Shaping a helical minibinder against a HAMP domain-containing protein

The target was a HAMP domain-containing protein from a Myxococcales bacterium, possibly just one domain of it: MIISLDVAQRIRVELTRLKRLRDGVLDAARAGDPSRTLTRAEELGCALDNTLGLVDAVLEAVEEDQPSGLEPQPALPRAPRARPTALRSKRGS

The starting design was an 87-residue minibinder: MTLLELAEAINERFERRIERAERYPDSPGLRFILAILRLKKDMVAALMRLVANGDVDEARRILDRYERRFERRLNAYERRLRRRRRR

Computed backbone of the complex, before any changes:
């Protein structure tokens, strides 16, 4: 599995945002405001869902790129008469 | 809902992703994803527990430590990707 630089950069941007949200939780707690503390913590939890979405997208891309089930390698490579004319339907040339 | 209950709810969502990711073949990218997931899960649990106990200064110190670990993981993985692409 290879995580692209784009995905790594998005995780870095999320880290910066999460730092501000974590500081918000601490600021509310230091102010002695339990209701705000919980609200800020809920906001942090929702923001963490972005990380989960990125992970989901990465894992889905890996499955498409290197499926290990029965489908890709074993079926196609071993016999791909590969060149069925069908693949050239738009060859026009 | 309490901070601890919220922390548990967040941890359950992260644990499900960790379990899904652990089914994939081992690789540097998978190790990076698992490290990020585990660090965030542990950070949230520690933050909420310490704040619920009134340990705000300790929570800040722990968060600073987690942030440095996050940055080290990101920096190391980005260097790995640049090395593979450059030469």
């Amino acid at each position: 599995m290879i995580i692209s630089l784009d995905v790594a950069q998005r995780i870095r941007v999320e880290l910066t945002r999460l730092k501000r949200l974590r500081d918000g939780v601490l600021d509310a707690a230091r102010a002695g405001d339990p209701s705000r503390t919980l609200t800020r913590a809920e906001e942090l939890g929702c923001a963490l869902d972005n990380t989960l979405g990125l992970v989901d997208a990465v894992l889905e891309a890996v499955e498409e790129d290197q499926p290990s089930g029965l489908e890709p390698q074993p079926a196609l490579p071993r016999a791909p008469r590969a060149r069925p004319t069908a693949l050239r339907s738009k060859r026009g040339s | 809902m309490t901070l601890l209950e919220l922390a548990e709810a967040i941890n359950e969502r992260f644990e499900r992703r960790i379990e899904r990711a652990e089914r994939y073949p081992d690789s540097p990218g998978l190790r990076f994803i698992l490290a990020i997931l585990r660090l965030k899960k542990d950070m949230v649990a520690a933050l909420m527990r310490l704040v619920a106990n009134g340990d705000v200064d300790e929570a800040r110190r722990i968060l600073d430590r987690y942030e440095r670990r996050f940055e080290r993981r990101l920096n190391a993985y980005e260097r790995r990707l640049r090395r593979r692409r450059r030469r």

The site spanned two helical stretches of the target, roughly S4 to R30 and T37 to E63, where leucines and valines lay among charged residues. The binder's first helix ran along the later stretch, its third followed the earlier one, and its second touched both. All structures and outcomes here are computed predictions and may not reflect real binding.

Each design altered the working design, meaning the best one so far, and was compared with it. Substitutions always refer to the binder, and target residues are labelled as such.

The Y77H variant was predicted to perform worse than the starting design. In the third helix, tyrosine had rested against target I3 and hydrogen-bonded to its backbone. Histidine kept the packing but lost the bond, perhaps because its shorter side chain could not reach.

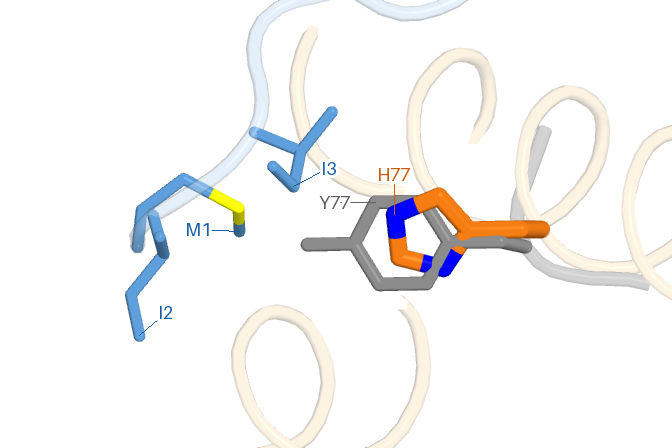
Y77H beside target M1, I2 and I3, with the old side chain in gray, the new one in orange and target residues in blue. The close-ups each come from a single predicted structure, whose polar contacts are dashed; only those that persist from model to model count as bonds in the text.

With I10V, the modelled binder performed like the working design. Isoleucine in the first helix had lain over target G45, while valine, one carbon smaller, only grazed G45 and L48. Close packing at this spot seemed to add little.

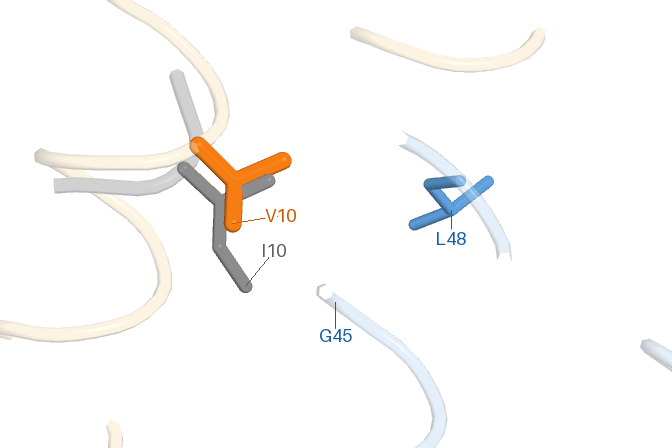
I10V with target G45 and L48.

Swapped in next, L63T boosted predicted binding. Leucine in the third helix had packed against target R22 and L26. Threonine gave up L26 but stayed against R22 and hydrogen-bonded to it. A small hydroxyl-bearing side chain plausibly suited this charged neighbor better, although contacts also shifted elsewhere, with binder E71 gaining a salt bridge to target R12 and binder E67 losing one to target R22. L63T entered the working design.

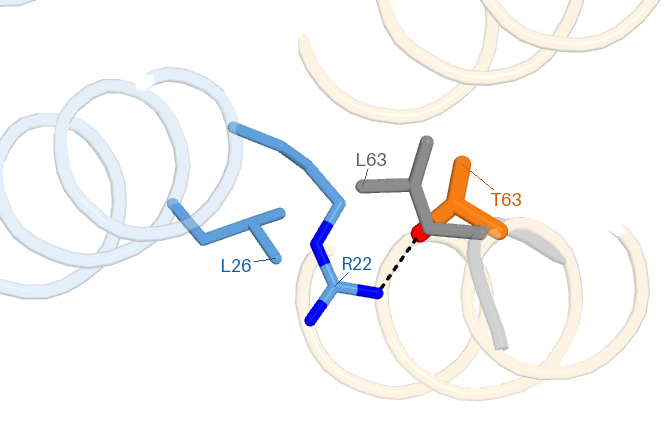
L63T with target R22 and L26.

R23S/R82Q/R85L came out on par with the working design in the predictions. Position 23, in the first helix, went from no steady contact to brushing target P72. Near the binder's C-terminus, glutamine loosened the contact R82 had made with target L5, and position 85 remained barely in reach of it. These arginines had formed no salt bridges with the target, which may explain the tolerance.

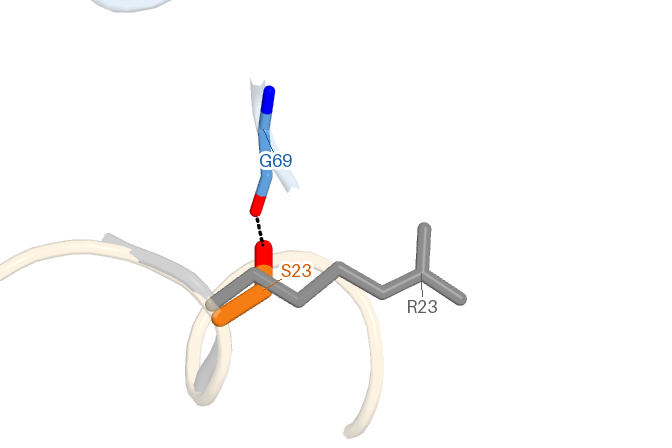
R23S near target G69, with the old binder laid onto the new pose.

The L74V design also matched the working design computationally. Leucine in the third helix had touched target R12 and L15, and the shorter valine kept only R12. Binder F70 also lay against target L15, possibly making that contact dispensable.

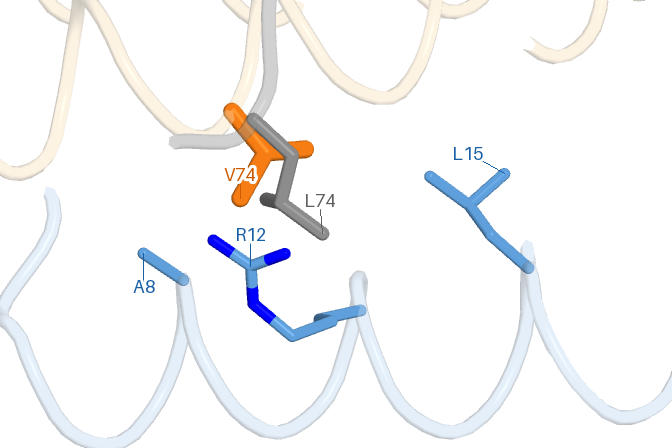
L74V with target A8, R12 and L15.

R85P left predicted binding unchanged. Arginine had only skimmed target L5, and proline made no lasting contact. Proline usually disrupts a helix, but so near the end of the chain there was probably little to disturb.

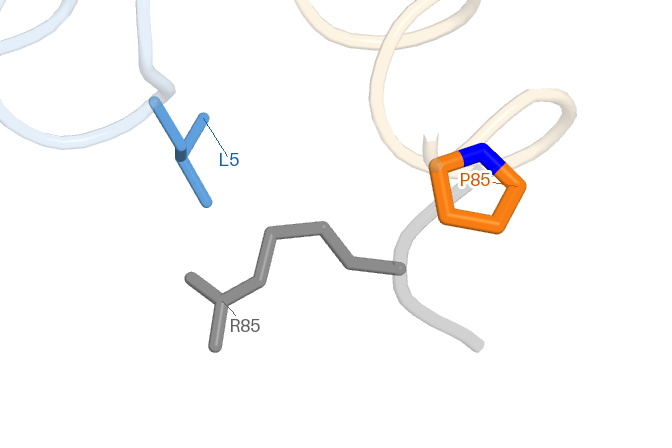
R85P near target L5.

The F14L variant was expected to perform worse than the working design. The phenylalanine ring in the first helix had covered target L48 and L52, whereas leucine reached only L52. The second helix also traded several contacts, suggesting that the ring helped seat the binder as well as burying nonpolar surface.

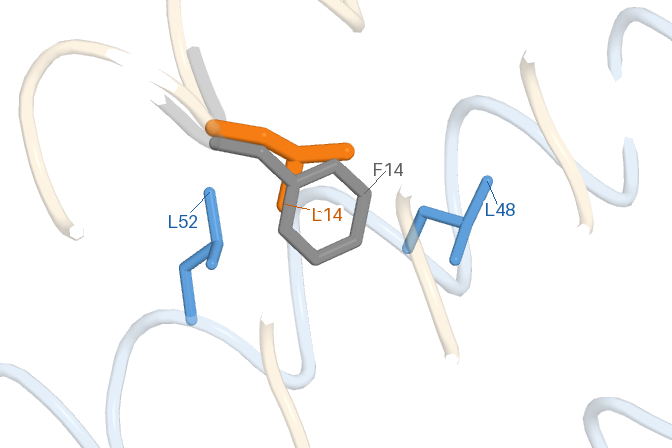
F14L with target L48 and L52.

With P25V, the modelled binder underperformed the working design. Neither residue had a steady target contact from this loop after the first helix. Next door, however, binder Y24 lost its hydrogen bonds to target E63 and the L59 backbone, along with its packing on target V62. Proline's rigidity may have held the loop in position.

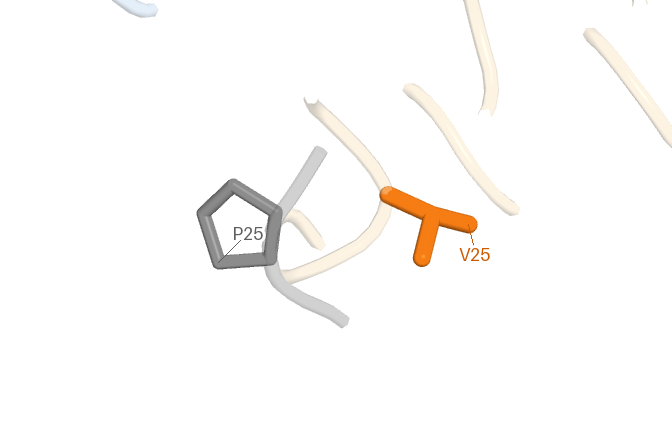
P25V, with the old binder laid onto the new pose and no target residue close enough to draw.

R17K made no real difference to predicted binding. Like arginine, lysine reached from the first helix across target L52 to form a salt bridge with target D56, and it also touched V55 and D56. Either long, positive side chain apparently served this junction of nonpolar and acidic surface.

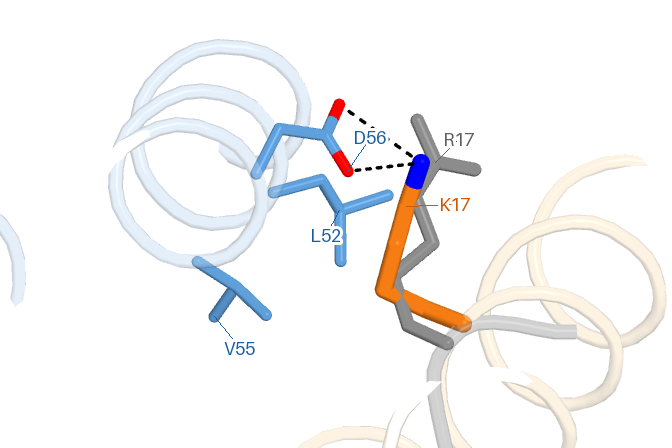
R17K with target L52, V55 and D56.

The E67F variant was predicted to perform better than the working design. Glutamate in the third helix had started with salt bridges to target K19 and R22, but by now it merely packed against K19. Phenylalanine spread across target L18, K19 and R22. Lysine and arginine have long hydrocarbon stems, which together with the leucine probably offered the ring a nonpolar bed. E67F was carried forward alongside L63T.

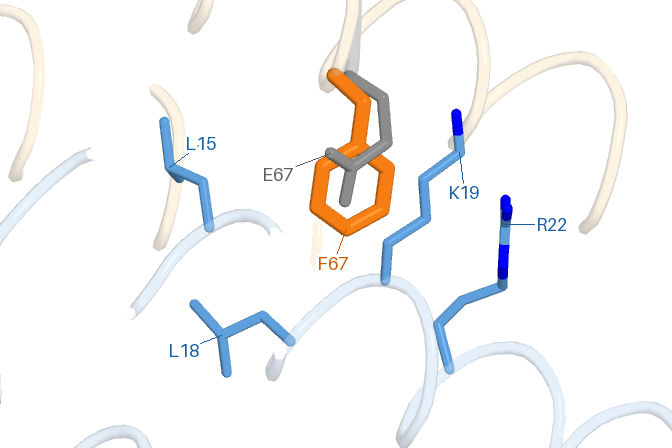
E67F with target L15, L18, K19 and R22.

With R23V/R60V/F70R, the binder fell far below the working design in the predictions. Position 23 still had no steady contact. In the third helix, V60 kept arginine's packing on target L26 and removed a positive charge near target R22, but forfeited a salt bridge to target D23. R70 put a charged side chain against target L15, where a nonpolar ring had been. The lost bridge and that mismatch were both plausible costs, though neither was tested alone.

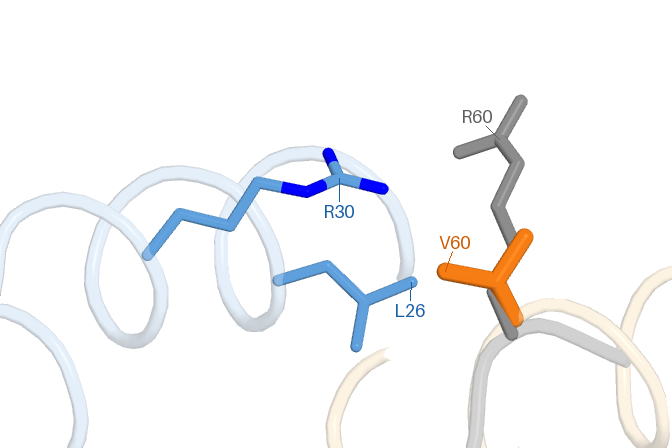
R60V with target L26 and R30, with the old binder laid onto the new pose.

R84E did not alter predicted binding. Arginine near the end of the third helix had scarcely reached target I2, and glutamate held no steady contact. Reversing a charge this far out seemed to matter little.

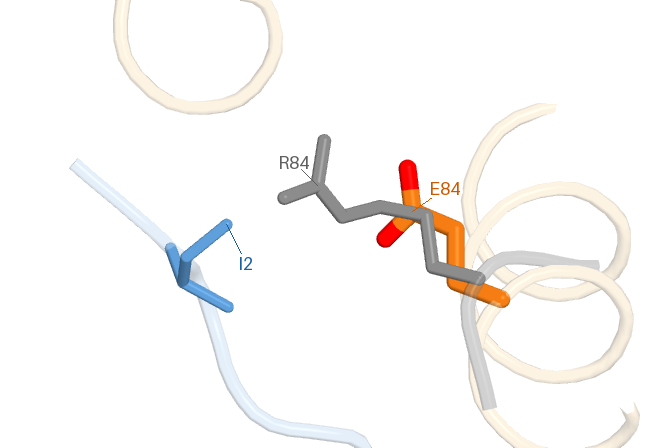
R84E near target I2.

The L6I/F14P/R17A variant was predicted to perform far worse than the working design. All three substitutions lay in the first helix. Position 6 shifted from target A41 and E42 to L38 and A41. Proline abandoned target L48 and L52 and probably distorted the helix, while alanine lost the salt bridge to target D56 and barely reached L52. The damage could not be assigned to any one substitution, but it agreed with the earlier sensitivity of F14.

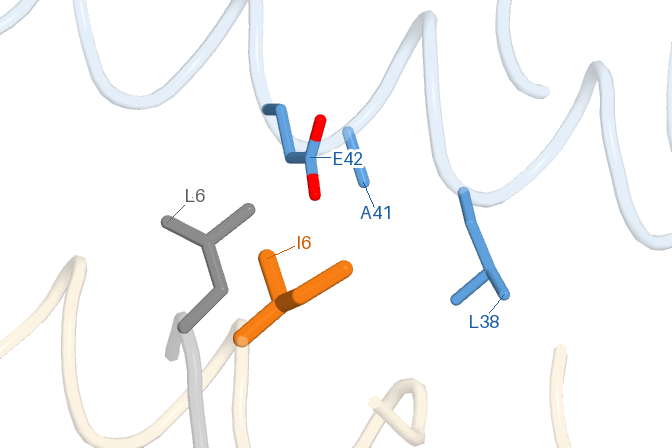
L6I with target L38, A41 and E42.

With I33L, the modelled binder kept pace with the working design. This second-helix position stayed on target V55 and exchanged target I3 for L59, while binder F32 picked up I3. One set of nonpolar contacts appeared to be as good as the other.

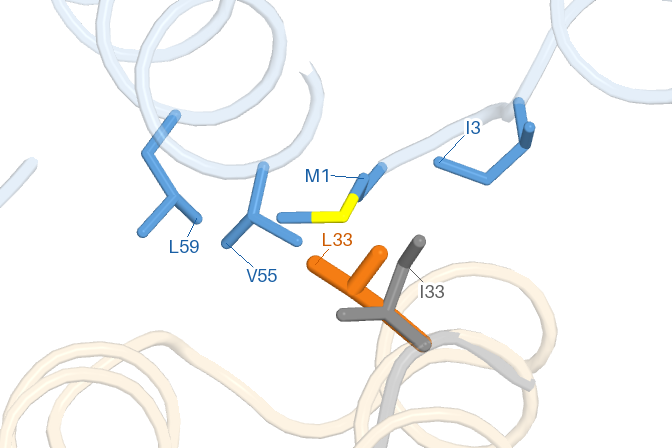
I33L with target M1, I3, V55 and L59.

R13F/P25D/E78A impaired predicted binding. In the first helix, F13 traded a salt bridge with target D49 for packing on target L52. D25 removed the loop proline and only brushed target Q66. In the third helix, A78 lost a salt bridge to target R12 and most of the packing on target L5 and A8. The missing charge pairs could have been responsible, but replacing P25 alone had already hurt.

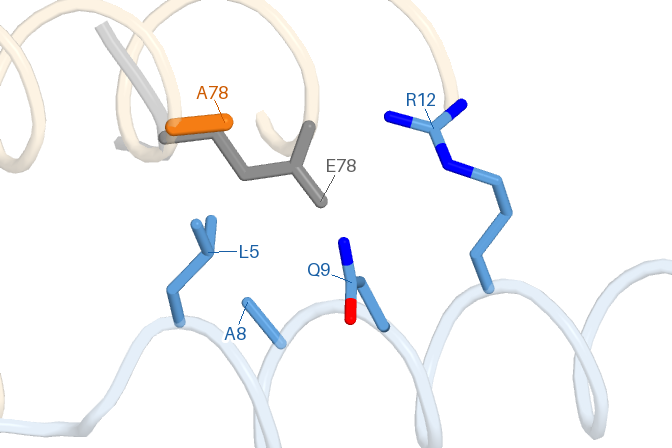
E78A with target L5, A8, Q9 and R12.

The G29L/V44T/F70L variant performed better than the working design in the predictions. At the start of the second helix, G29 had made a backbone hydrogen bond with target M1, whereas leucine packed on target V58. Binder S27 and L30 also let go of target M1, while binder A21 and I36 gained target L59 and I11, respectively. T44 still lay against target L48, and L70 against target L15. Exchanging a chain end for nonpolar helical surface may have helped, but no design separated the three substitutions. All were carried forward.

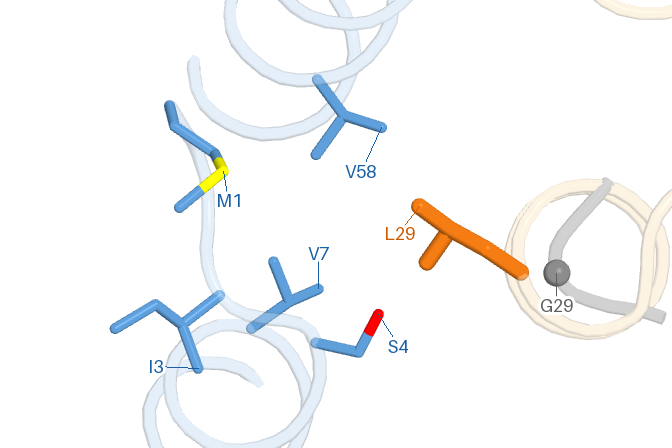
G29L with target M1, I3, S4, V7 and V58.

With Y24Q, the modelled binder performed like the working design. The loop tyrosine had packed on target L59, V62 and E63 and hydrogen-bonded to E63. Glutamine kept V62 and bonded to target Q66 instead, which may have made up for the smaller footprint.

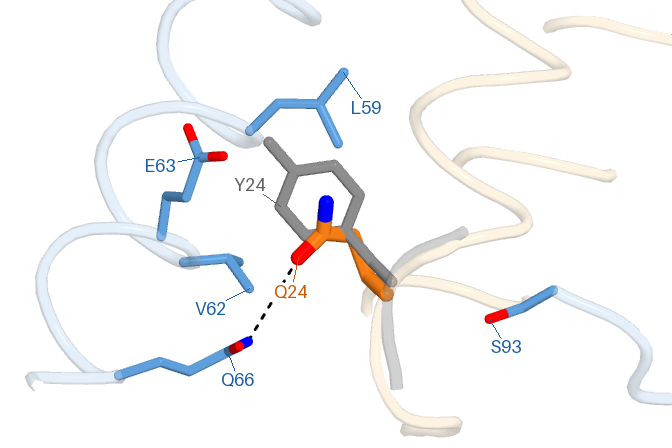
Y24Q with target L59, V62, E63, Q66 and S93.

L47Q left predicted binding about where it was. Leucine in the second helix had rested on target R22 and L26, while glutamine only skimmed those residues and target V25 and L44. Binder R60 gained a salt bridge to target D27, possibly offsetting the looser fit.

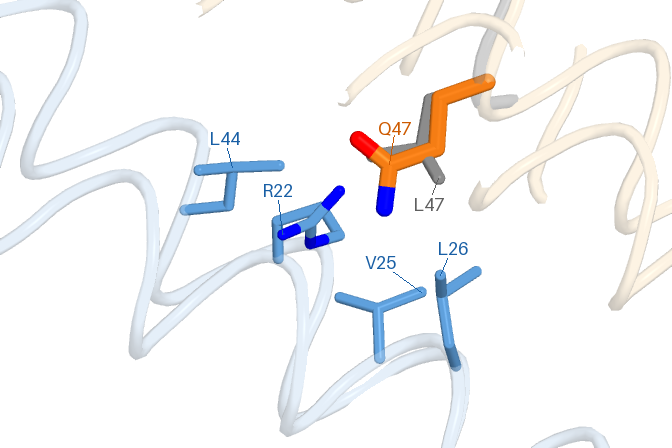
L47Q with target R22, V25, L26 and L44.

The F14M variant was predicted to perform worse than the working design. Methionine held target L48 but lost L52, the reverse of what leucine had done. Farther along, binder R20 and A21 slipped off target L59, and binder Y24 off target V62. Of the residues tried here, only phenylalanine spanned both leucines, the likely reason for its advantage.

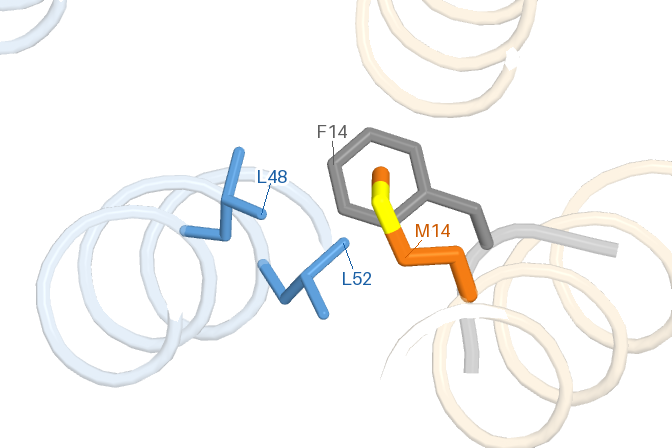
F14M with target L48 and L52.

The best design overall carried G29L/V44T/L63T/E67F/F70L. It was predicted to perform far better than the starting design, with a confidently modelled interface: MTLLELAEAINERFERRIERAERYPDSPLLRFILAILRLKKDMTAALMRLVANGDVDEARRITDRYFRRLERRLNAYERRLRRRRRR

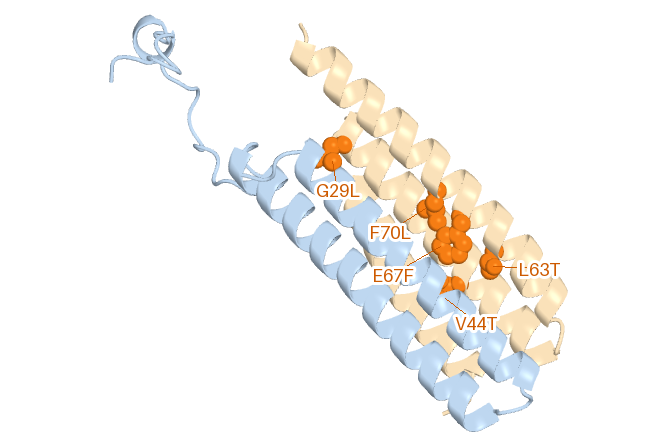
The whole final complex, with the target in pale blue, the binder in pale orange and side chains that differ from the start as orange spheres.

For this target, the predictions favored aromatic rings at two binder positions: F14 across target L48 and L52, and F67 over target L18 and the stems of K19 and R22. Beside target R22, position 63 did better with a small hydrogen-bonding threonine than with leucine. Position 77 preferred tyrosine to histidine when tested in the starting design. Leucines at 29 and 70, facing target V58 and L15, were favored together with T44, though only as a group.

Around this core, the best model paired opposite charges: binder R13 with target D49, binder R17 and R20 with target D56, binder R60 with target D23, and binder E78 with target R12. Lysine served equally well at 17. Designs that removed such pairs at 13, 17, 60 or 78 fared worse, but always carried other substitutions too. Positions 10, 24, 33, 47 and 74 and the C-terminal arginines tested accepted their replacements without a predicted gain.

The predictions argued against shrinking F14 or replacing P25, even though that proline made no steady target contact. With less certainty, they also discouraged a proline within the first helix and a charged side chain against target L15.